Biochemist: Our target is an alpha/beta hydrolase family protein from Vibrio, and the binder is an antibody Fv. It covers a surface built from helices, strands and loops, where oily side chains sit beside charged ones and stretches of exposed backbone. Here are the sequences.
Target: MHGINATALDFASLIEKVDQSKYQIWVFNYPSGLSLSLNSKGLNNLLHTVVTEYKVQQLHVVAHSMGGLIVTNSIRQCQIGQLCNFVSSITTISSPFGGVASAKQGVEYSPIVMPAWVDLNPDGKFIAELFGSKTKNHTPHFLAFGYNSGELFNTNSNDGVIDLSSQLSRPAQLNADQILGYDENHLSILDNDDLFEDLSEFWLRSEQE
Starting Fv: VH: QVQLVQSGAEVKKPGESVKVSCKASGYPFIGYAMHWVRQAPGQGLEWMGWILPRTGITQYNEKFKGRVTITADKSTSTAYMELSSLRSEDTAVYYCARLGYYDDYWGQGTTVTVSS VL: DIQMTQSPSSLSASVGDRVTITCKASQNIYSYLAWYQQKPGKAPKLLISSASSLLSGVPSRFSGSGSGTDFTLTISSLQPEDFATYFCQQDYVWPLTFGQGTKVEIK

A model of the two together, with the target as the first chain:
Amino acid sequence: MHGINATALDFASLIEKVDQSKYQIWVFNYPSGLSLSLNSKGLNNLLHTVVTEYKVQQLHVVAHSMGGLIVTNSIRQCQIGQLCNFVSSITTISSPFGGVASAKQGVEYSPIVMPAWVDLNPDGKFIAELFGSKTKNHTPHFLAFGYNSGELFNTNSNDGVIDLSSQLSRPAQLNADQILGYDENHLSILDNDDLFEDLSEFWLRSEQE
Amino acid sequence: QVQLVQSGAEVKKPGESVKVSCKASGYPFIGYAMHWVRQAPGQGLEWMGWILPRTGITQYNEKFKGRVTITADKSTSTAYMELSSLRSEDTAVYYCARLGYYDDYWGQGTTVTVSS
Amino acid sequence: DIQMTQSPSSLSASVGDRVTITCKASQNIYSYLAWYQQKPGKAPKLLISSASSLLSGVPSRFSGSGSGTDFTLTISSLQPEDFATYFCQQDYVWPLTFGQGTKVEIK
């Protein structure tokens, strides 16, 4: 299921760089206001439908920002049932694995509370449980994060939206098989040529084991 | 195949500093955090901090903040931990480690003895 | 900081015995708990992550259970190579904190 929105356009640079003689590209759009758990269930259902109808043997998933949390939760859940062995890797780019502090403020002060804001609460259950259950089988995980080089040695460094402490949360680091930072803001990281090179190498490595 | 080889034992006096090295091989060094953990004689384990070698980004246990400095040299695939203003209670075995949910790799340990 | 308390601090057992070690966290850590084995003069080795997930190459006689604040490591039939010290460790928040250890000795 494809929709035209800002999220799909944000991946345009990566899509242009992919060798389409080797890879078929699928774009997943989700309602950003809904709970992350609901979106994760939706992603699981979609992935199973795509695999069964198109007989996909290997899938690489690339997600940005909140999408990384959705993918992480979706893959964690489907691995419990061994229902996603076809997923060869996940790459999460500038994802707030530790939550977003302003989402807590939004819940406290806004007259309208979006379900996604509840899930992004750093002190909330979704963030706390995101990496909780594991199996012996894991999906290779590339954790890509953004930072400001002028504040690299500062605990408040960020990519213009998401703090480093959230992108580099402890369970996210322990889950990852590669952790690489880029001197980019929250959106410009998607245009980074080094990120694409690192991603391509990670895909090839993950396809072999 | 993954190997973490640490520098040798050190004997220090209170107030001095110690710098322990950890040379990594067998994996892409810049793609993983390197942790430092110590163990006093007959005691449990105590996490000191980590570094991401490509960027130099660190996080320290607040117990050691101000006394611990963790660095990395990408060209030699070597991480370093420096502990300053040593006290007798800093006598411990110091480990570097690549921690993860699916595997872990540890150095052999470096004994640091602080005695007056 | 989250305090981790193990029980017992030591125990004596024979080969073939079932051994149970408990770990209590000072606050809810969900399932963010690891178990390590350490033999004398050696670095620790991770056995179990996420309370119950056995690492690759760890014998099936090891198992972990629990969530929240109370956790258990079980060795169903103790083997000679299992005589070691065992540590629990929470990985829910920084700083990482370890239990004081449980020494398993031959009887």
What holds the starting complex together?

Structural biologist: First, a caution: none of these antibodies has been made or tested, and the structures and binding effects alike are computed predictions. I number each chain sequentially, and mark binder residues H: or L:; residues without a prefix belong to the target. In the starting model, H:Leu52 and H:Ile57 pack on Phe145, H:Tyr101 and H:Tyr102 reach Lys134, and L:Tyr32 lies against Ala128, Phe131, Gly132 and Pro171. L:Asp91 and L:Trp94 sit at Arg170.

Biochemist: Trial 1 is H:W50N/L:Y32L, one change in CDR-H2 and one in CDR-L1. How does the pair fare?

Structural biologist: It is predicted to be severely damaging, so the start remains the running best. H:Trp50 packs on Gln173, while L:Tyr32 combines ring packing with hydrogen bonds to the backbone of Ala128 and Phe131. With both replaced, the model no longer settles on a reliable placement, so there are no new contacts to interpret. Leucine cannot make the tyrosine's side-chain hydrogen bonds, which may contribute, but the two changes are not separated.

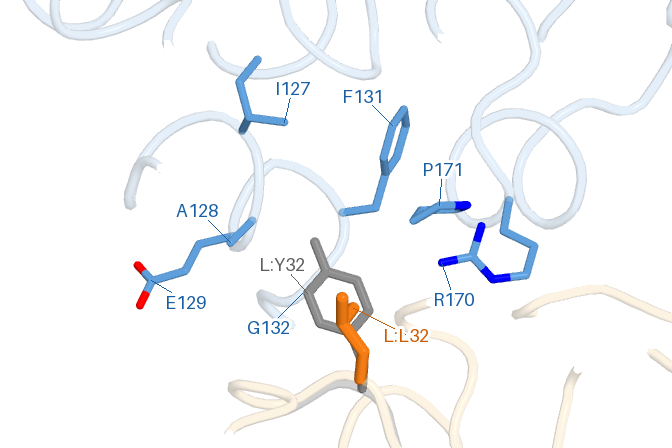
Close-up of L:Y32L, with the old side chain in gray, the new one in orange and target residues including Ala128, Phe131, Gly132 and Pro171 in blue. Only one of the repeated predictions is pictured each time, with dashes for its possible hydrogen bonds; only those that persist from model to model count as bonds in the text.

Biochemist: Trial 2 is H:L52M/H:Y101R/L:Y30V. What happens with a longer CDR-H2 side chain, a charged CDR-H3 tip and a smaller CDR-L1 residue?

Structural biologist: The trio is predicted to improve binding, and it becomes the running best. H:Tyr101 packs on Lys134, Pro171, Leu174 and Asn175. H:Arg101 keeps the last two, adds His138 and forms a salt bridge with Asp177, a sensible match of opposite charges that may help. L:Val30 still packs on Ala128 and adds Glu129. H:Met52 keeps Ile179 but gives up Phe145 and Leu168, so not every contact improves, and the credit can't be divided.

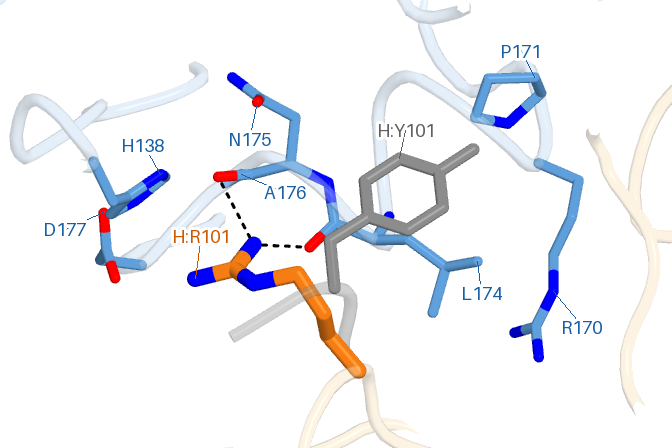
Close-up of H:Y101R with target residues including His138, Leu174, Asn175 and Asp177.

Biochemist: Trial 3 is H:M52L/H:R54Q. It returns position 52 to leucine and removes a positive charge nearby. What is the effect?

Structural biologist: The predicted effect is positive, and this pair is carried forward. H:Leu52 packs on Phe145 and Leu168 again, as well as Ile179. H:Arg54 packs on Leu180 and has a salt bridge with Asp198; H:Gln54 loses that bridge but keeps Leu180, packs on Gly181 and hydrogen-bonds to its backbone. The recovered apolar packing and the new hydrogen bond could together outweigh the lost charge pair, though neither change is tested alone.

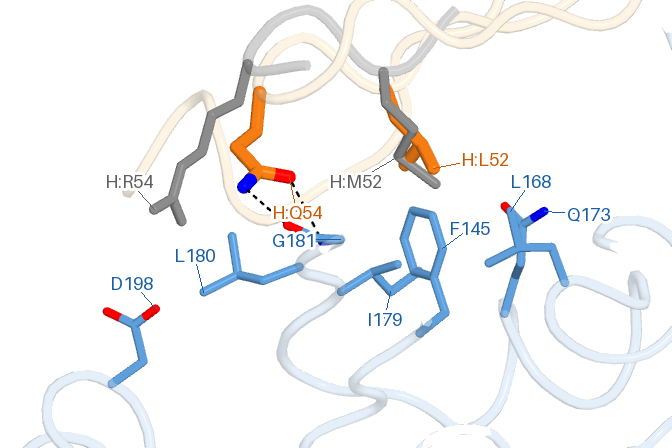
Close-up of H:M52L/H:R54Q with target residues including Phe145, Leu168, Ile179, Gly181 and Asp198.

Biochemist: Trial 4 is H:R101Y/L:Y32F. One change restores an earlier tyrosine; the other removes only a hydroxyl. Does the complex notice?

Structural biologist: Yes, the pair is predicted to impair binding, and the running best stands. L:Phe32 still packs on Phe131, Gly132 and Pro171, but loses its packing on Ala128 and all the hydrogen bonds L:Tyr32 makes to the backbone of Ala128, Phe131 and Gly132. That loss of polar contacts is a plausible cause. H:Tyr101 gains packing on Lys134 but loses the hydrogen bond H:Arg101 makes to Asn175, so it may share the blame.

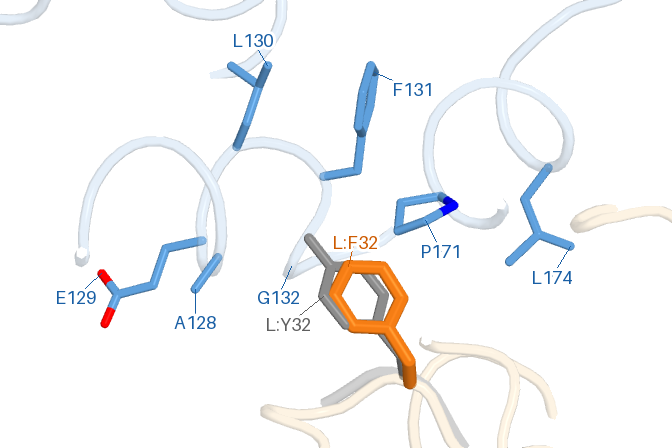
Close-up of L:Y32F with target residues including Ala128, Phe131, Gly132 and Pro171.

Biochemist: Trial 5 is H:Y32V/H:T55I/L:Y32Q/L:D91S, four changes across both chains. Where does that leave the interface?

Structural biologist: Much weaker, by prediction: the set is strongly destabilizing and is not kept. H:Val32 has little contact with Asp177, where H:Tyr32 packs and hydrogen-bonds to the backbone. L:Gln32 retains Pro171 and one backbone hydrogen bond, to Phe131. L:Ser91 has no charge to replace the salt bridge between L:Asp91 and Arg170. H:Ile55 actually gains packing on Phe145 and Leu152. The likeliest explanation is the combined loss of polar and charged contacts, but no single change can be singled out.

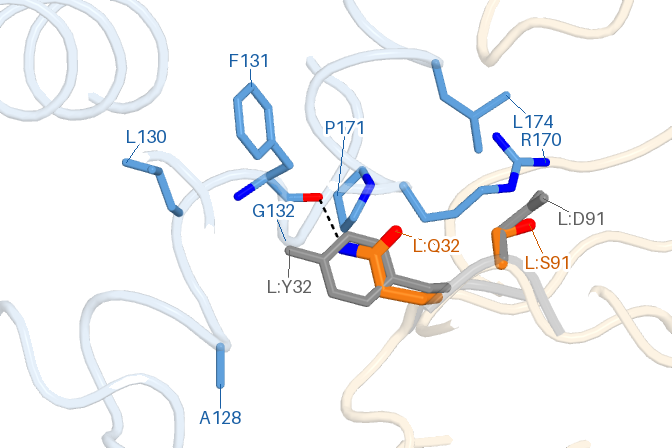
Close-up of L:Y32Q/L:D91S with target residues including Phe131, Arg170, Pro171 and Leu174.

Biochemist: Trial 6 is H:T55S/H:Y102F, a lost methyl and a lost hydroxyl. How much do they matter?

Structural biologist: Very little: the pair is predicted to be tolerated, with no clear gain, so the running best is unchanged. H:Ser55 keeps its packing on Tyr147 but drops Gly181. H:Phe102 still packs on His138 without the tyrosine's hydrogen bond. The retained packing may be enough here, since both replacements are close in size to the originals.

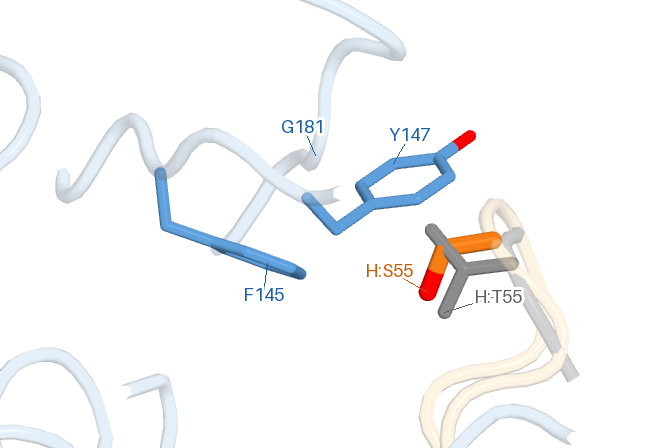
Close-up of H:T55S with target residues Phe145, Tyr147 and Gly181.

Biochemist: Trial 7 is H:R101A/L:S52D. What does the model do when the long arginine is cut back and an acid is placed in CDR-L2?

Structural biologist: The predicted effect is roughly neutral, and the running best stays. In that design H:Arg101 packs on Leu174 and hydrogen-bonds to Asn175 and the backbone of Phe131, but it also sits near Arg76, a like charge. H:Ala101 keeps Leu174 and makes backbone hydrogen bonds to Leu174 and Lys134. Relief from the charge clash may offset the lost contacts. L:Asp52 finds no steady partner, and L:Ser52 had hardly any contact to lose.

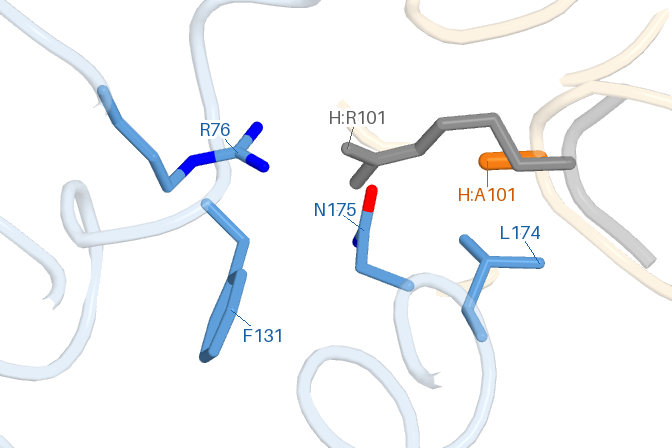
Close-up of H:R101A with target residues Arg76, Phe131, Leu174 and Asn175.

Biochemist: Trial 8 is H:G31H/H:G100R/H:R101A/L:W94Y. Two glycines gain side chains, alanine returns at 101, and a tryptophan becomes tyrosine. What is the result?

Structural biologist: This set is predicted to stabilize the complex, and it becomes the running best. H:His31 keeps the backbone pairing with Ile179 and adds a hydrogen bond to Gln178 and packing on Leu180. H:Arg100, replacing a glycine with little contact, forms a salt bridge with Asp177 and hydrogen-bonds to the backbone of Ala176. L:Tyr94 keeps Arg170 and Gln173 and adds a hydrogen bond to Gln173. The new polar and charged contacts probably help as a group; their shares are unknown.

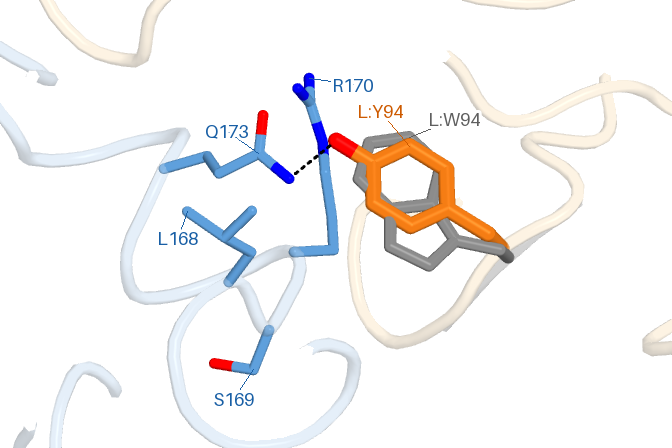
Close-up of L:W94Y with target residues Leu168, Ser169, Arg170 and Gln173.

Biochemist: Trial 9 is H:Y32P/H:I57F/L:D91W/L:Y94F. It brings in several bulky or apolar side chains. Do they suit the site?

Structural biologist: Not as a set: it is predicted to be damaging, and the running best holds. H:Pro32 loses the tyrosine's grip on Asp177. H:Phe57 keeps Leu164 but swaps Phe145 and Tyr147 for Phe153. L:Trp91 packs on Pro171 and Leu174 without the salt bridge to Arg170, and L:Phe94 loses the hydrogen bond to Gln173. Added aromatic surface apparently does not repay the lost polar contacts, although the four effects are entangled.

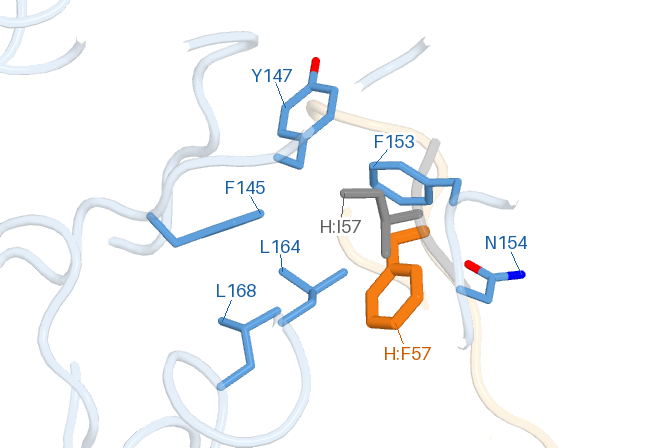
Close-up of H:I57F with target residues including Phe145, Tyr147, Phe153 and Leu164.

Biochemist: Trial 10 is L:Y32R/L:D91S/L:Y94M, all in the light chain. Can arginine stand in for the CDR-L1 tyrosine?

Structural biologist: Not in this company: binding is predicted to be impaired badly, and the trio is dropped. L:Arg32 hydrogen-bonds to the backbone of Ile127 and Ala128 and packs on Pro171, but loses Phe131 and Gly132. L:Ser91 barely meets Arg170 and Leu174, and L:Met94 loses Gln173. Removing the acid that faces Arg170 is a likely contributor, but the trial doesn't isolate it.

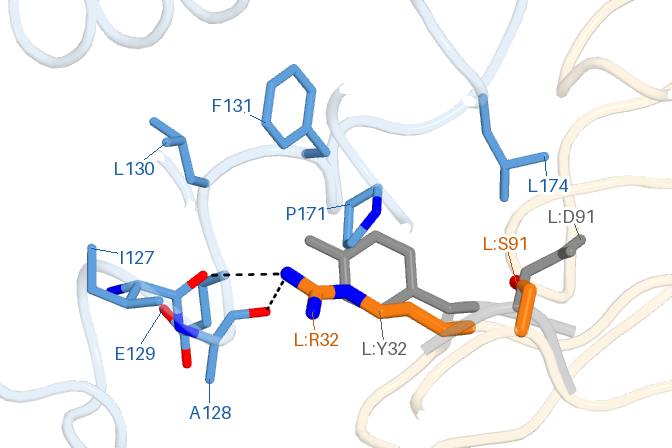
Close-up of L:Y32R/L:D91S with target residues including Ile127, Ala128, Phe131, Pro171 and Leu174.

Biochemist: Trial 11 is H:Q54W/H:I57L/L:Y32K/L:L96Y. What can we learn from this one?

Structural biologist: Only a little. It is predicted to be highly damaging, and the model gives no trustworthy placement, so the running best remains and the new contacts can't be read. At stake are H:Gln54 at Leu180 and Gly181, H:Ile57 at Phe145, Tyr147 and Leu164, L:Tyr32 at its loop, and L:Leu96 against Arg170. Lysine lacks tyrosine's aromatic ring, which may matter, but any of the four could be responsible.

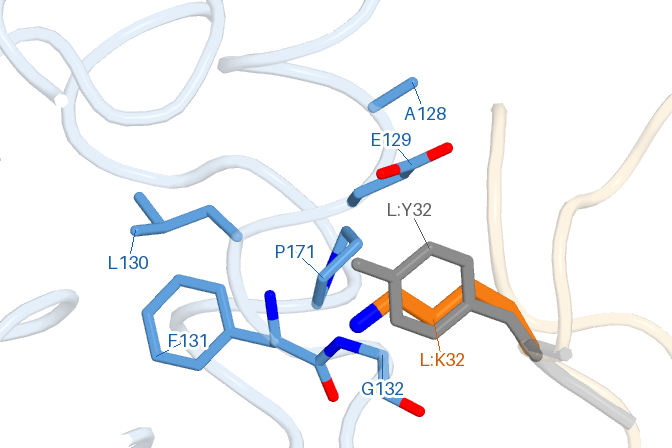
Close-up of L:Y32K, the variant laid onto the earlier design's pose, with target residues including Ala128, Phe131, Gly132 and Pro171.

Biochemist: Trial 12 is L:Y32N/L:D91L, a small polar residue in CDR-L1 and an apolar one in CDR-L3. How do they do?

Structural biologist: Poorly: the predicted effect is strongly negative, and neither change is retained. L:Asn32 has no lasting contact with the target, so everything L:Tyr32 does there disappears. L:Leu91 still packs on Leu174 but cannot pair with Arg170. Asparagine is probably too small to replace the tyrosine, though the lost salt bridge may weigh as well.

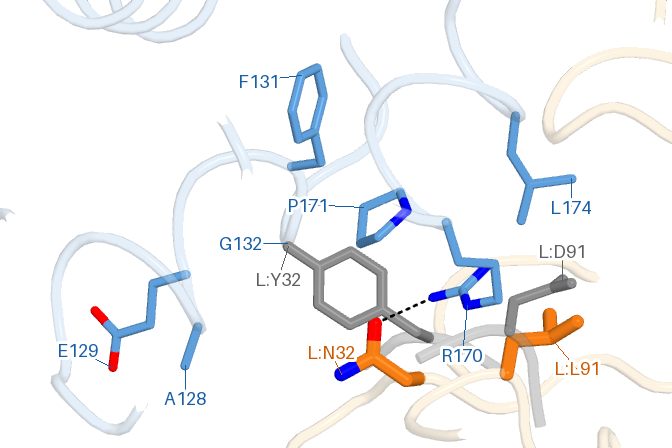
Close-up of L:Y32N/L:D91L with target residues including Ala128, Phe131, Arg170, Pro171 and Leu174.

Biochemist: Trial 13 is H:Y102F/L:D91L. Here L:Tyr32 is left alone. Does that change the picture?

Structural biologist: The pair is still predicted to destabilize the complex, though less severely than the previous one, and the running best stays put. H:Phe102 packs on His138 and Asn175 but loses hydrogen bonds to both. L:Leu91 again loses the salt bridge with Arg170. Since H:Y102F was tolerated alongside H:T55S, the lost charge pair is the stronger suspect, but the earlier background was different.

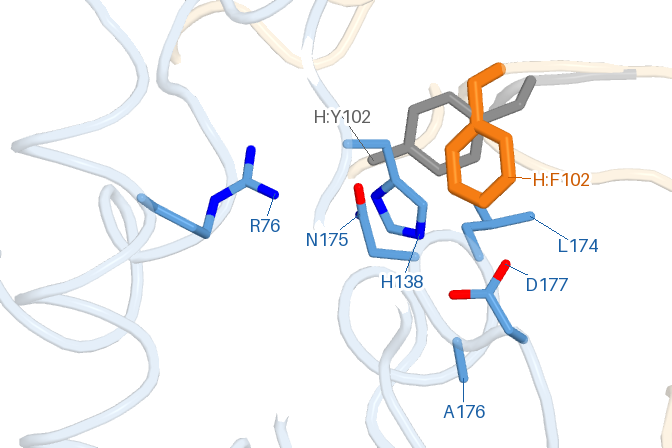
Close-up of H:Y102F with target residues including His138, Leu174, Asn175 and Asp177.

Biochemist: Trial 14 is H:L52I/H:I57V/L:Y32R/L:D91Y. The heavy-chain changes look conservative. Does the set hold?

Structural biologist: No, it is predicted to be severely damaging, without a dependable placement to examine, and the running best is kept. H:Leu52 and H:Ile57 share Phe145, and their replacements remain apolar. The light-chain changes remove both the aromatic ring at 32 and the negative charge at 91, which may be the heavier loss. The missing contacts leave that open.

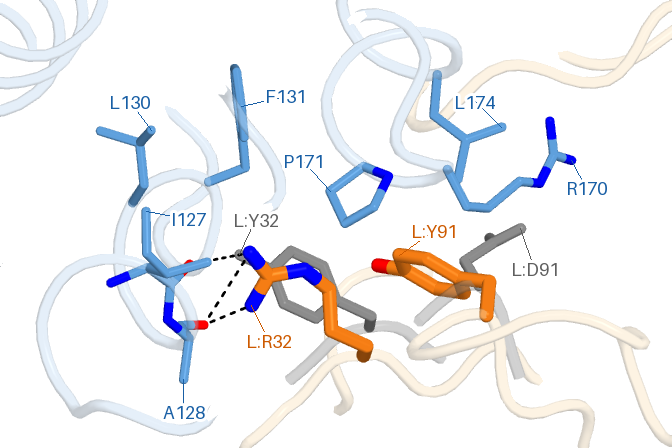
Close-up of L:Y32R/L:D91Y with target residues including Ala128, Phe131, Arg170, Pro171 and Leu174.

Biochemist: Trial 15 is H:R100H/L:V30H, two histidines. What do they do near Asp177 and Ala128?

Structural biologist: They are predicted to be tolerated, about level with the running best, which therefore stays. H:His100 keeps a hydrogen bond to the backbone of Ala176 and makes one to Asp177 in place of the salt bridge; it also packs on His138. L:His30 keeps Ala128 but loses Glu129. Histidine's ability to hydrogen-bond may explain why position 100 accepts it.

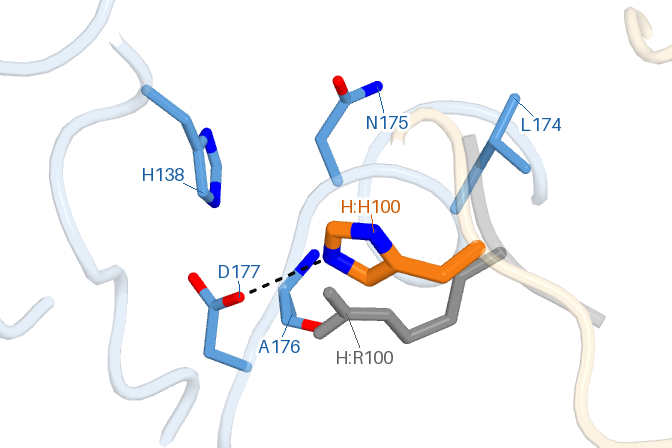
Close-up of H:R100H with target residues including His138, Ala176 and Asp177.

Biochemist: Which design comes out on top overall?

Structural biologist: The one from trial 8, predicted to bind far better than the start. It differs by H:G31H/H:R54Q/H:G100R/H:Y101A/L:Y30V/L:W94Y.
Final Fv: VH: QVQLVQSGAEVKKPGESVKVSCKASGYPFIHYAMHWVRQAPGQGLEWMGWILPQTGITQYNEKFKGRVTITADKSTSTAYMELSSLRSEDTAVYYCARLRAYDDYWGQGTTVTVSS VL: DIQMTQSPSSLSASVGDRVTITCKASQNIVSYLAWYQQKPGKAPKLLISSASSLLSGVPSRFSGSGSGTDFTLTISSLQPEDFATYFCQQDYVYPLTFGQGTKVEIK

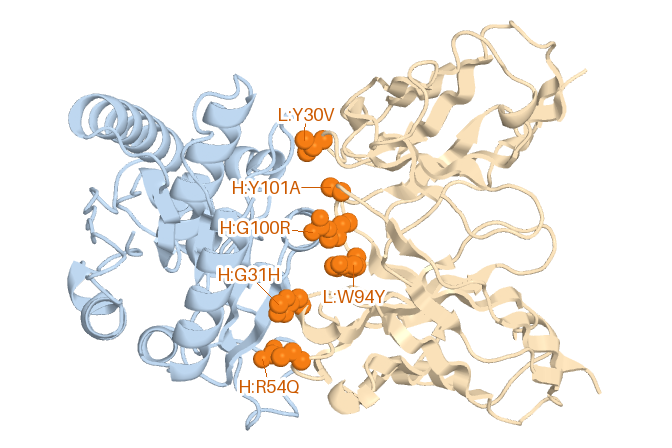
The whole final complex, with the target in pale blue, the binder in pale orange and the side chains that differ from the start as orange spheres.

Biochemist: So what does this target want from a binder?

Structural biologist: The predictions favor tyrosine at L:32, where both the ring and the hydrogen bonds to the loop around Phe131 seem useful. Every replacement there loses, though always with companions. They also favor an acid at L:91 facing Arg170; serine, leucine, tryptophan and tyrosine all appear only in losing sets. Tyrosine suits L:94, and a small apolar residue suits L:30, though histidine is tolerated there.

In the heavy chain, keep tyrosine at 32, leucine at 52 and isoleucine at 57, the last two for the apolar patch around Phe145. Favor glutamine at 54, and a small polar residue at 55. Histidine at 31 and arginine at 100 offer polar contacts to Gln178 and Asp177. Position 101 is more permissive, with alanine sufficient, and 102 wants an aromatic ring.

Avoid stripping the charge from L:91 or trading L:Tyr32 for a smaller, charged or purely apolar side chain. Most changes came in groups, so these are predicted tendencies, not proven rules.